Scientist: The target is an OB domain-containing protein with this sequence: MEVKRLIAKKASVGEIDNGTFVKKEGFVSSYVLTNLGRRLSRVRVLGLIVDKFISPDERYATITLDDSTDTIRCKAFVNTKIFDGFGAGDLVDIFGKIREYNGEVYIIPEIVKKAEPNLETLRILELERIFREQRKKIKKIQELQKQTSDLNELKTIVKQFMILEDAEGILEAQKVLENLAEEKVTSSSETKSKILNLIGNLDKGKGADYQEILTKSGLPENDVDFAIQDLLESGVCFEPTPGKIKKL

The starting design is a 91-residue minibinder: MRRQWSWATRKRRMKEVYRFALEEGFSPRESQALRVGVYALSKGYPDAAREFAEALKNANASREVREKVLRLLREFGFEEEAEEVRRALEE

The two are predicted to dock like this:
């Protein structure tokens, strides 16, 4: 059996940011599970540096990367020199590990390479091919699922068409989407109630601060954002100034 | 005095601008330029408004689209910057 190398997979920022972070422990690497069922632990992303920040003590640095599909931060802890010679306006090809903290998915850079502008077109075509092939695998799994409902039998059959890891990612994505739909019905109501109560408790007359709501909720940022957006759109809350949320 | 956006807020507003631009028929690259422009506005960079206006000119944004974008910037709390963008567009 060939050991799966932790090769950096070419990925779009959009698929990383819209995916679900799956935390693993021990020797098993954590990953983002994309909507197409790709498991991404190490990635290769080509994008424009929008901004660079270095802390005063130079122990922390970030770049903000935009690959036209979305934006993501790349964070260097201790080894901030990895960003030396790069700045806003540079097109870079970044190899790194995906991490998550407090609801933010970000990249720990391992290699940063300056890229020529013509690489953008090639990368777009490469990603289109990768996604097209992934969709073919998804369709094949859907076809096989019509033939059997037994998961063990399905995993045996699918090995004739793709490596098992690819199939497991796709099946995992189906399950995540199913679970999110169920949780959205139940926990969206619970989350909105929790957030609404927090807004009432934190509001000192000018509205509750968004960052305080996020911090004290203990919930992932995306869940807080969806709850607040729903409360605003439904008219239960309003935003008297940017970043402050107040009950109507 | 402008209050800095959290990363979460900045990210959300940048997504809104990008989605808006695509819906108005901008190319992905033109939409990216507007998204980067909102980032720069949110950071308070001195040339952000002028560069944002240049992005709209380079995309050949219609008068109607320009007005929609200015309204969106004002909704983000960029009142002064939206006026600067409007003035730069008239040059």
């Amino acid at each position: 059996m060939e050991v799966k190398r932790l090769i950096a997979k070419k990925a779009s920022v959009g698929e990383i940011d819209n995916g679900t972070f799956v935390k693993k422990e021990g020797f098993v690497s954590s990953y983002v599970l994309t909507n197409l069922g790709r498991r991404l632990s190490r990635v290769r992303v080509l994008g424009l540096i929008v901004d660079k920040f270095i802390s005063p003590d130079e122990r922390y640095a970030t770049i903000t990367l935009d690959d036209s599909t979305d934006t993501i931060r790349c964070k260097a802890f201790v080894n901030t020199k990895i960003f030396d010679g790069f700045g806003a306006g540079d097109l870079v090809d970044i190899f790194g590990k995906i991490r998550e903290y407090n609801g933010e998915v970000y990249i720990i850079p391992e290699i940063v390479k300056k890229a020529e502008p013509n690489l953008e077109t090639l990368r777009i075509l490469e990603l289109e091919r990768i996604f097209r092939e992934q969709r073919k695998k998804i369709k094949k799994i859907q076809e096989l699922q019509k033939q059997t409902s037994d998961l063990n039998e399905l995993k045996t059959i699918v090995k004739q068409f793709m490596i098992l890891e690819d199939a497991e990612g796709i099946l995992e994505a189906q399950k995540v989407l199913e679970n999110l739909a169920e949780e959205k019905v139940t926990s969206s109501s619970e989350t909105k109630s929790k957030i609404l109560n927090l807004i009432g408790n934190l509001d000192k007359g000018k509205g509750a601060d968004y960052q305080e709501i996020l911090t004290k909720s203990g919930l992932p940022e995306n869940d807080v954002d969806f709850a607040i957006q729903d409360l605003l759109e439904s008219g239960v809350c309003f935003e008297p100034t940017p970043g402050k949320i107040k009950k109507l | 005095m402008r209050r800095q956006w959290s990363w979460a807020t900045r990210k959300r507003r940048m997504k809104e601008v990008y989605r808006f631009a695509l819906e108005e028929g901008f190319s992905p690259r033109e939409s990216q330029a507007l998204r980067v422009g909102v980032y720069a506005l949110s950071k308070g960079y001195p040339d952000a408004a002028r560069e944002f206006a240049e992005a709209l000119k380079n995309a050949n944004a219609s008068r109607e689209v320009r007005e929609k974008v200015l309204r969106l910037l004002r909704e983000f709390g960029f009142e002064e910057e939206a006026e600067e963008v409007r003035r730069a567009l008239e040059e």

Where does it sit on the target?

Colleague: Every structure and outcome here is a computational prediction, assessed at the interface rather than measured. The binder lays its first two helices across the target's strand residues V50, D51, T64, D66 and T71 and the loop carrying S68 and D70. Target D17 and E120, both in helices, add to a markedly acidic site.

Scientist: With the starting design as the incumbent, the best so far, what does R29→Q in binder helix 2 do?

Colleague: It scores far below the incumbent. Binder R29 forms a salt bridge with target E120, whereas the glutamine variant cannot be placed reliably. Glutamine is shorter and neutral, so the missing charge pair is a plausible cause.

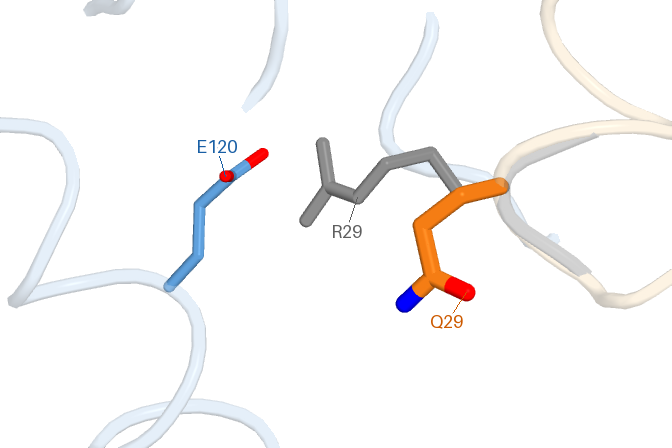
R29→Q laid onto the earlier pose beside target E120, with the old side chain gray, the new one orange and target residues blue. These views use one predicted model apiece and draw its polar contacts as dashes; the text goes by what most predictions agree on, which may be fewer bonds.

Scientist: What about R35→P, further along that helix?

Colleague: The calculation strongly disfavors it. Binder R35 pairs with target D66, hydrogen-bonds to the S68 backbone and rests against D70. With proline, no dependable pose emerges. Proline removes the charge and lacks the backbone NH that a helix uses, so both contact and shape may suffer.

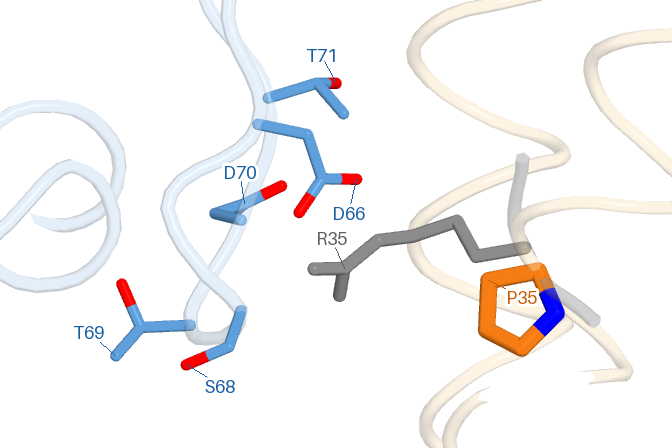
R35→P laid onto the earlier pose, near target D66, S68 and D70.

Scientist: Back at position 29, how does R29→Y fare?

Colleague: It falls far below the incumbent. The salt bridge to target E120 is no longer possible, and the binder's placement becomes uncertain. A bulky tyrosine fails much as glutamine does, suggesting that charge matters here in this pose.

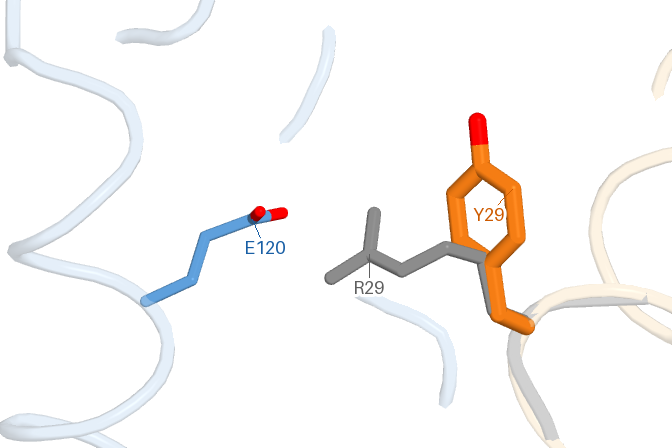
R29→Y overlaid on the earlier pose beside target E120.

Scientist: And W7→K, in helix 1?

Colleague: That step is heavily disfavored. Binder W7 lies against target T64, I72, R73 and E104, while the lysine variant has no trustworthy arrangement. A thin, flexible chain probably cannot replace the broad ring, even with an acidic residue nearby.

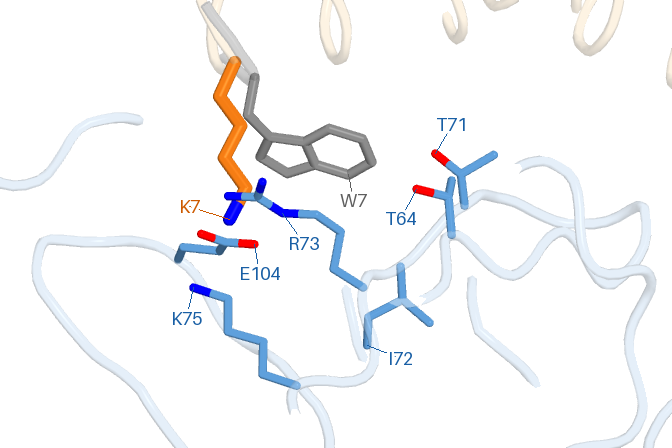
W7→K laid onto the earlier pose among target T64, I72, R73 and E104.

Scientist: What comes of Q32→L in helix 2?

Colleague: It scores far below the incumbent. Binder Q32 touches target D66 and S68, hydrogen-bonding to both the side chain and backbone of D66. Leucine's side chain cannot make those bonds, which may be why the prediction no longer settles on a pose.

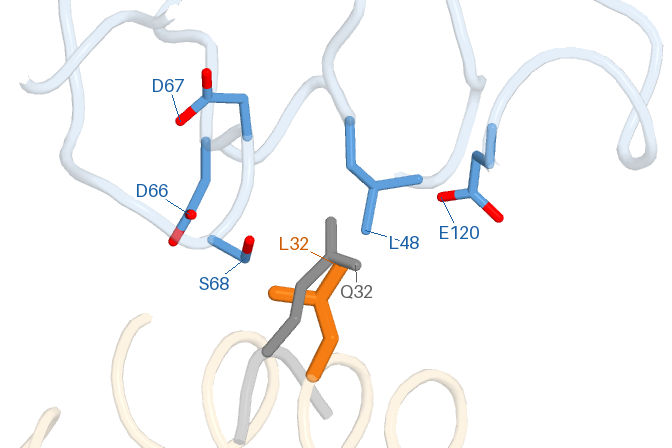
Q32→L with target L48, D66, S68 and E120.

Scientist: How is R35→K received?

Colleague: The calculation disfavors it by a wide margin. Arginine's hold on target D66, S68 and D70 gives way to an uncertain placement. Lysine keeps the positive charge, so the position seems also to need arginine's reach or its flat guanidinium group, which donates hydrogen bonds in several directions.

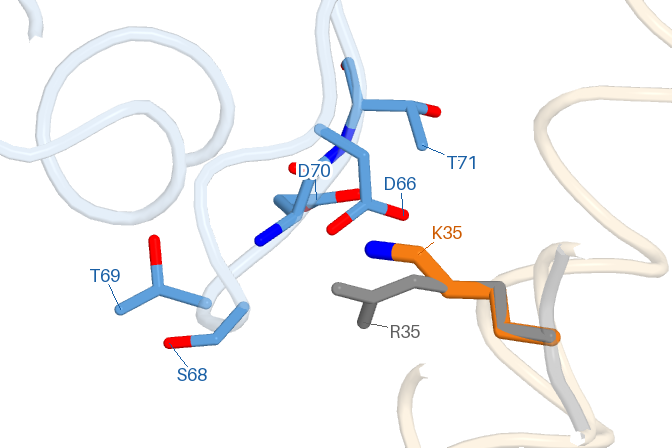
R35→K overlaid on the earlier pose by target D66, S68 and D70.

Scientist: What happens with D47→G, in a binder loop?

Colleague: It scores above the incumbent and is carried forward. Neither residue makes a lasting target contact, though binder Y39 gains a hydrogen bond to target T64. Glycine may ease the loop's geometry, or removing a negative charge may suit the acidic site, but the contacts do not establish the cause.

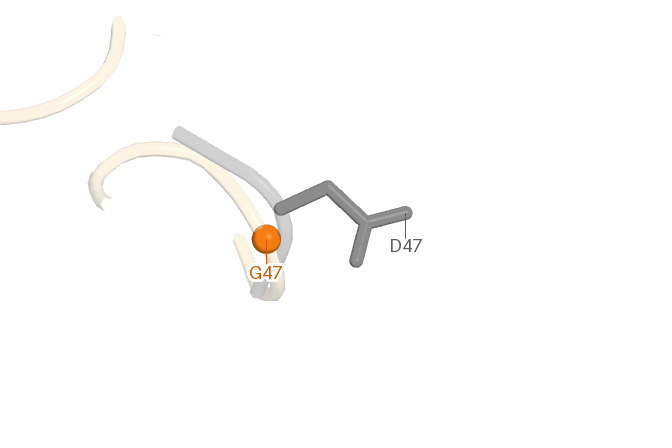
D47→G, with no target residue close enough to draw.

Scientist: With G47 in place, what does R29→Q do?

Colleague: It is strongly disfavored again. Binder R29 still pairs with target E120 in the incumbent, and glutamine again leaves the docking unresolved. The loop edit apparently does not relieve the dependence on that pairing.

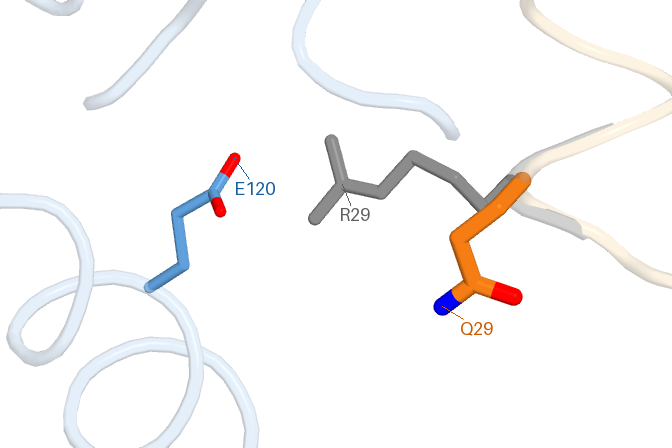
R29→Q laid onto the pose of the G47 design, beside target E120.

Scientist: And K15→E in helix 1?

Colleague: That lands far below the incumbent. Binder K15 makes salt bridges with target D17 and D70, and the glutamate variant finds no convincing position. Reversing the charge likely turns attraction into repulsion.

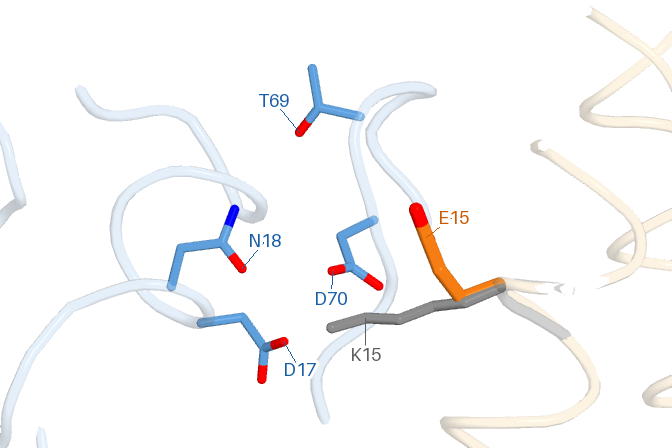
K15→E overlaid on the earlier pose near target D17, N18, T69 and D70.

Scientist: How does Q32→R compare?

Colleague: It scores about level, so the incumbent keeps Q32. Arginine retains the bond to the target's D66 backbone and the contact with S68, and forms salt bridges with D66 and E120. However, binder R29 loses E120, and binder Y18 loses its bond to the S68 backbone. The gains and losses plausibly cancel, with one arginine taking over another's partner.

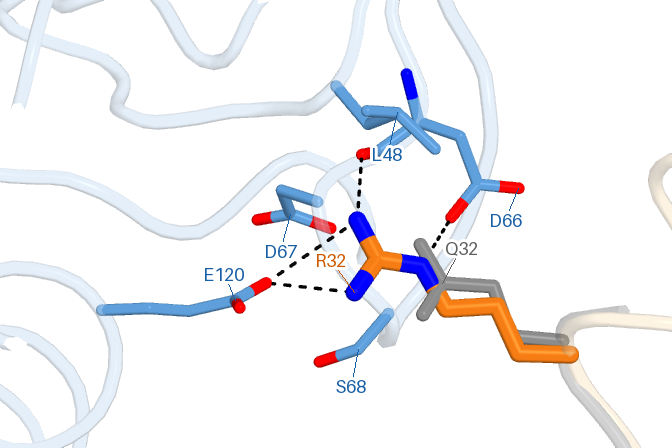
Q32→R with target L48, D66, S68 and E120.

Scientist: What about Y39→K in helix 2?

Colleague: The calculation strongly disfavors it. Binder Y39 covers target V50, D51 and T64, hydrogen-bonding to D51 and T64. With lysine, the pose is too doubtful to read. Although lysine could in principle pair with D51, this strand surface appears to prefer a ring with a polar tip.

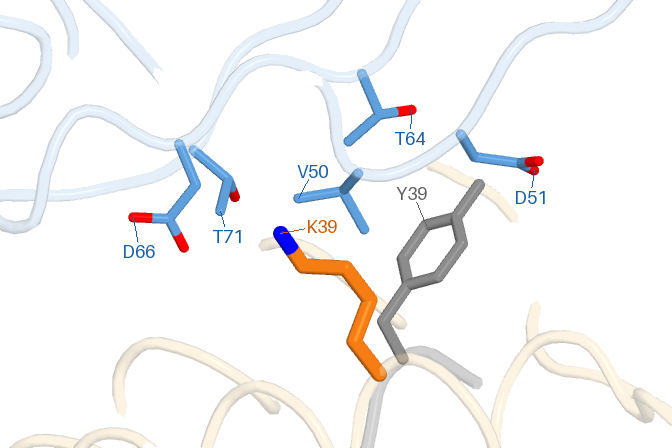
Y39→K laid onto the earlier pose over target V50, D51 and T64.

Scientist: And K11→R, back in helix 1?

Colleague: It scores far below the incumbent. Binder K11 bridges target D17 and D70 and donates a hydrogen bond to the T71 backbone. Arginine preserves the charge but yields no reliable complex. Perhaps its wider head does not fit where lysine's compact amino group does.

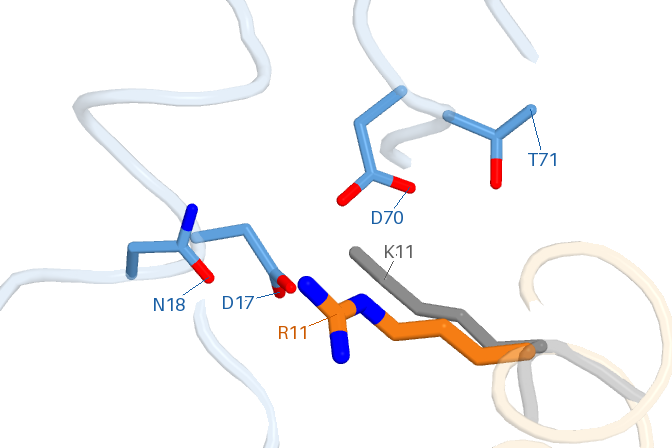
K11→R overlaid on the earlier pose by target D17, D70 and T71.

Scientist: What does L22→R do in the same helix?

Colleague: It is strongly favored, and this design becomes the incumbent. Neither leucine nor arginine contacts the target consistently, but the binder shifts. Binder W5 now meets target P242, binder R12 pairs with target E239, and binder K15 leans on target T69. In exchange, K15 gives up its salt bridge to target D17, and binder W7 leaves target I72 and E104. Added positive charge may encourage this placement, though no direct contact explains the shift.

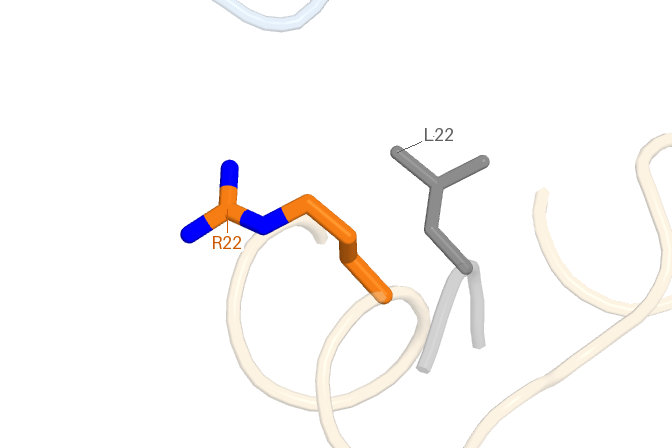
L22→R with the old binder laid onto the new pose and no target residue close enough to draw.

Scientist: From there, how does A8→M in helix 1 fare?

Colleague: The calculation is essentially indifferent, and A8 stays. Alanine only grazes target D225, while methionine rests against D225 and Q229. Laying a hydrophobic chain on these polar residues may offer little, so more contact need not mean stronger predicted binding.

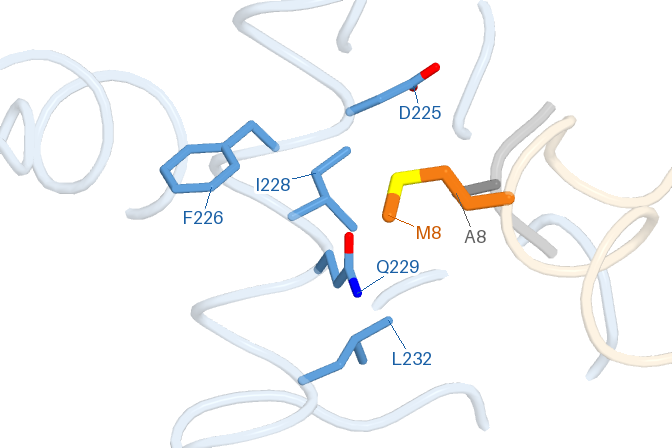
A8→M near target D225, Q229 and L232.

Scientist: What is the result of R35→D?

Colleague: It drops far below the incumbent. In the shifted pose, binder R35 lies against target L48, bonds to the D66 backbone and forms salt bridges with D66 and E120. The aspartate variant has no credible placement, probably because it puts a short, negative side chain opposite those acids.

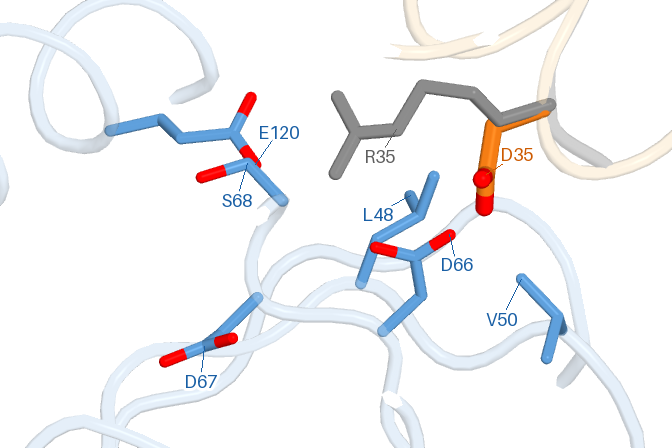
R35→D laid onto the earlier pose near target L48, D66 and E120.

Scientist: And R29→I?

Colleague: That step roughly ties with the incumbent and is not kept. Binder R29 now simply rests on target P117, and isoleucine makes no persistent contact. Since binder R35 now pairs with target E120, the charge at 29 may have become dispensable. Isoleucine is untested in the earlier pose, however, so the contrast with glutamine and tyrosine could also reflect the side chain itself.

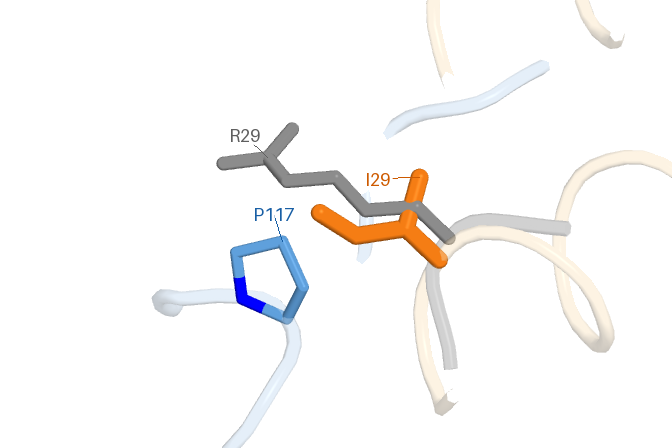
R29→I beside target P117.

Scientist: How about R35→Y?

Colleague: It is heavily disfavored. Tyrosine touches target L48 and S68, but lacks arginine's salt bridges to D66 and E120 and its bond to the D66 backbone. The binder moves, its K15 no longer rests on target T69 and D70, and its Q32 loses a hydrogen bond to the target's P117 backbone. Packing alone seems unable to replace the charged network.

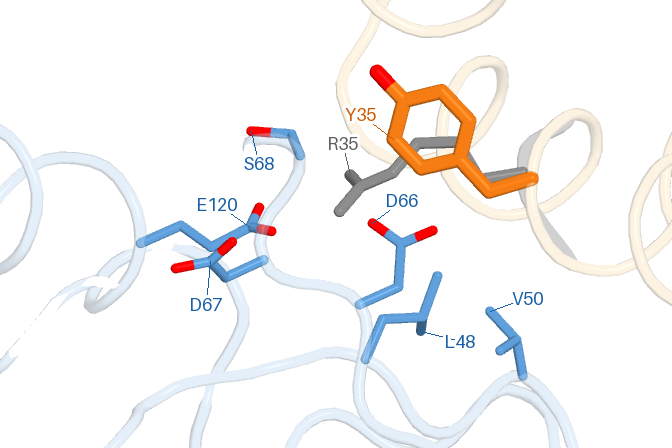
R35→Y with target L48, D66, S68 and E120.

Scientist: Which design comes out best overall?

Colleague: The one carrying D47→G and L22→R, which scores far above the start and has a confidently predicted interface: MRRQWSWATRKRRMKEVYRFAREEGFSPRESQALRVGVYALSKGYPGAAREFAEALKNANASREVREKVLRLLREFGFEEEAEEVRRALEE

Neither edited residue holds a steady target contact, so their benefit appears indirect. Alongside the new contacts of W5 and R12, binder R3 pairs with target D209, although it also lies near the like-charged K244. Binder S6 rests on target Y210, and binder T9 hydrogen-bonds to target E239.

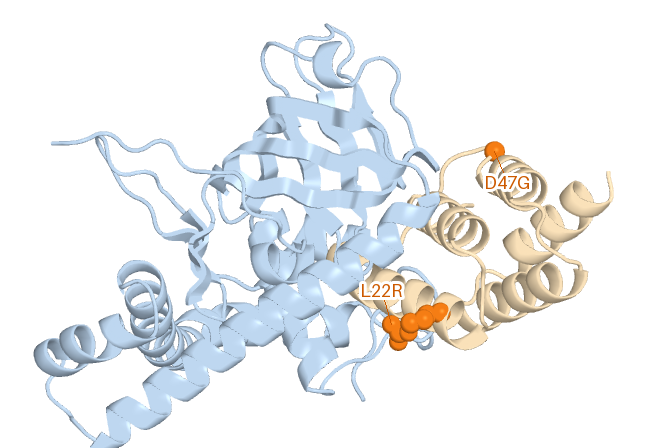
The final complex, with the target pale blue, the binder pale orange and the edits L22→R and D47→G as orange spheres.

Scientist: So what does this target want from a binder?

Colleague: The predictions favor positive side chains of particular shapes facing its acids: arginine at binder position 35 for target D66 and E120, lysine at 11 for target D17 and D70, and lysine at 15 for target D70. Position 32 suits a hydrogen-bond donor, either glutamine or arginine. Tyrosine is preferred at 39, over target V50, D51 and T64, and tryptophan at 7, at least in the starting pose. Away from direct contact, they favor G47 and R22, the latter with a pose that reaches target E239 and P242.

They disfavor acids at binder positions 15 and 35, proline or tyrosine at 35, leucine at 32, and lysine in place of W7 or Y39. Even exchanging lysine and arginine at 11 or 35 is costly. They also favor keeping an arginine paired with target E120, so R29 is best left alone while it fills that role.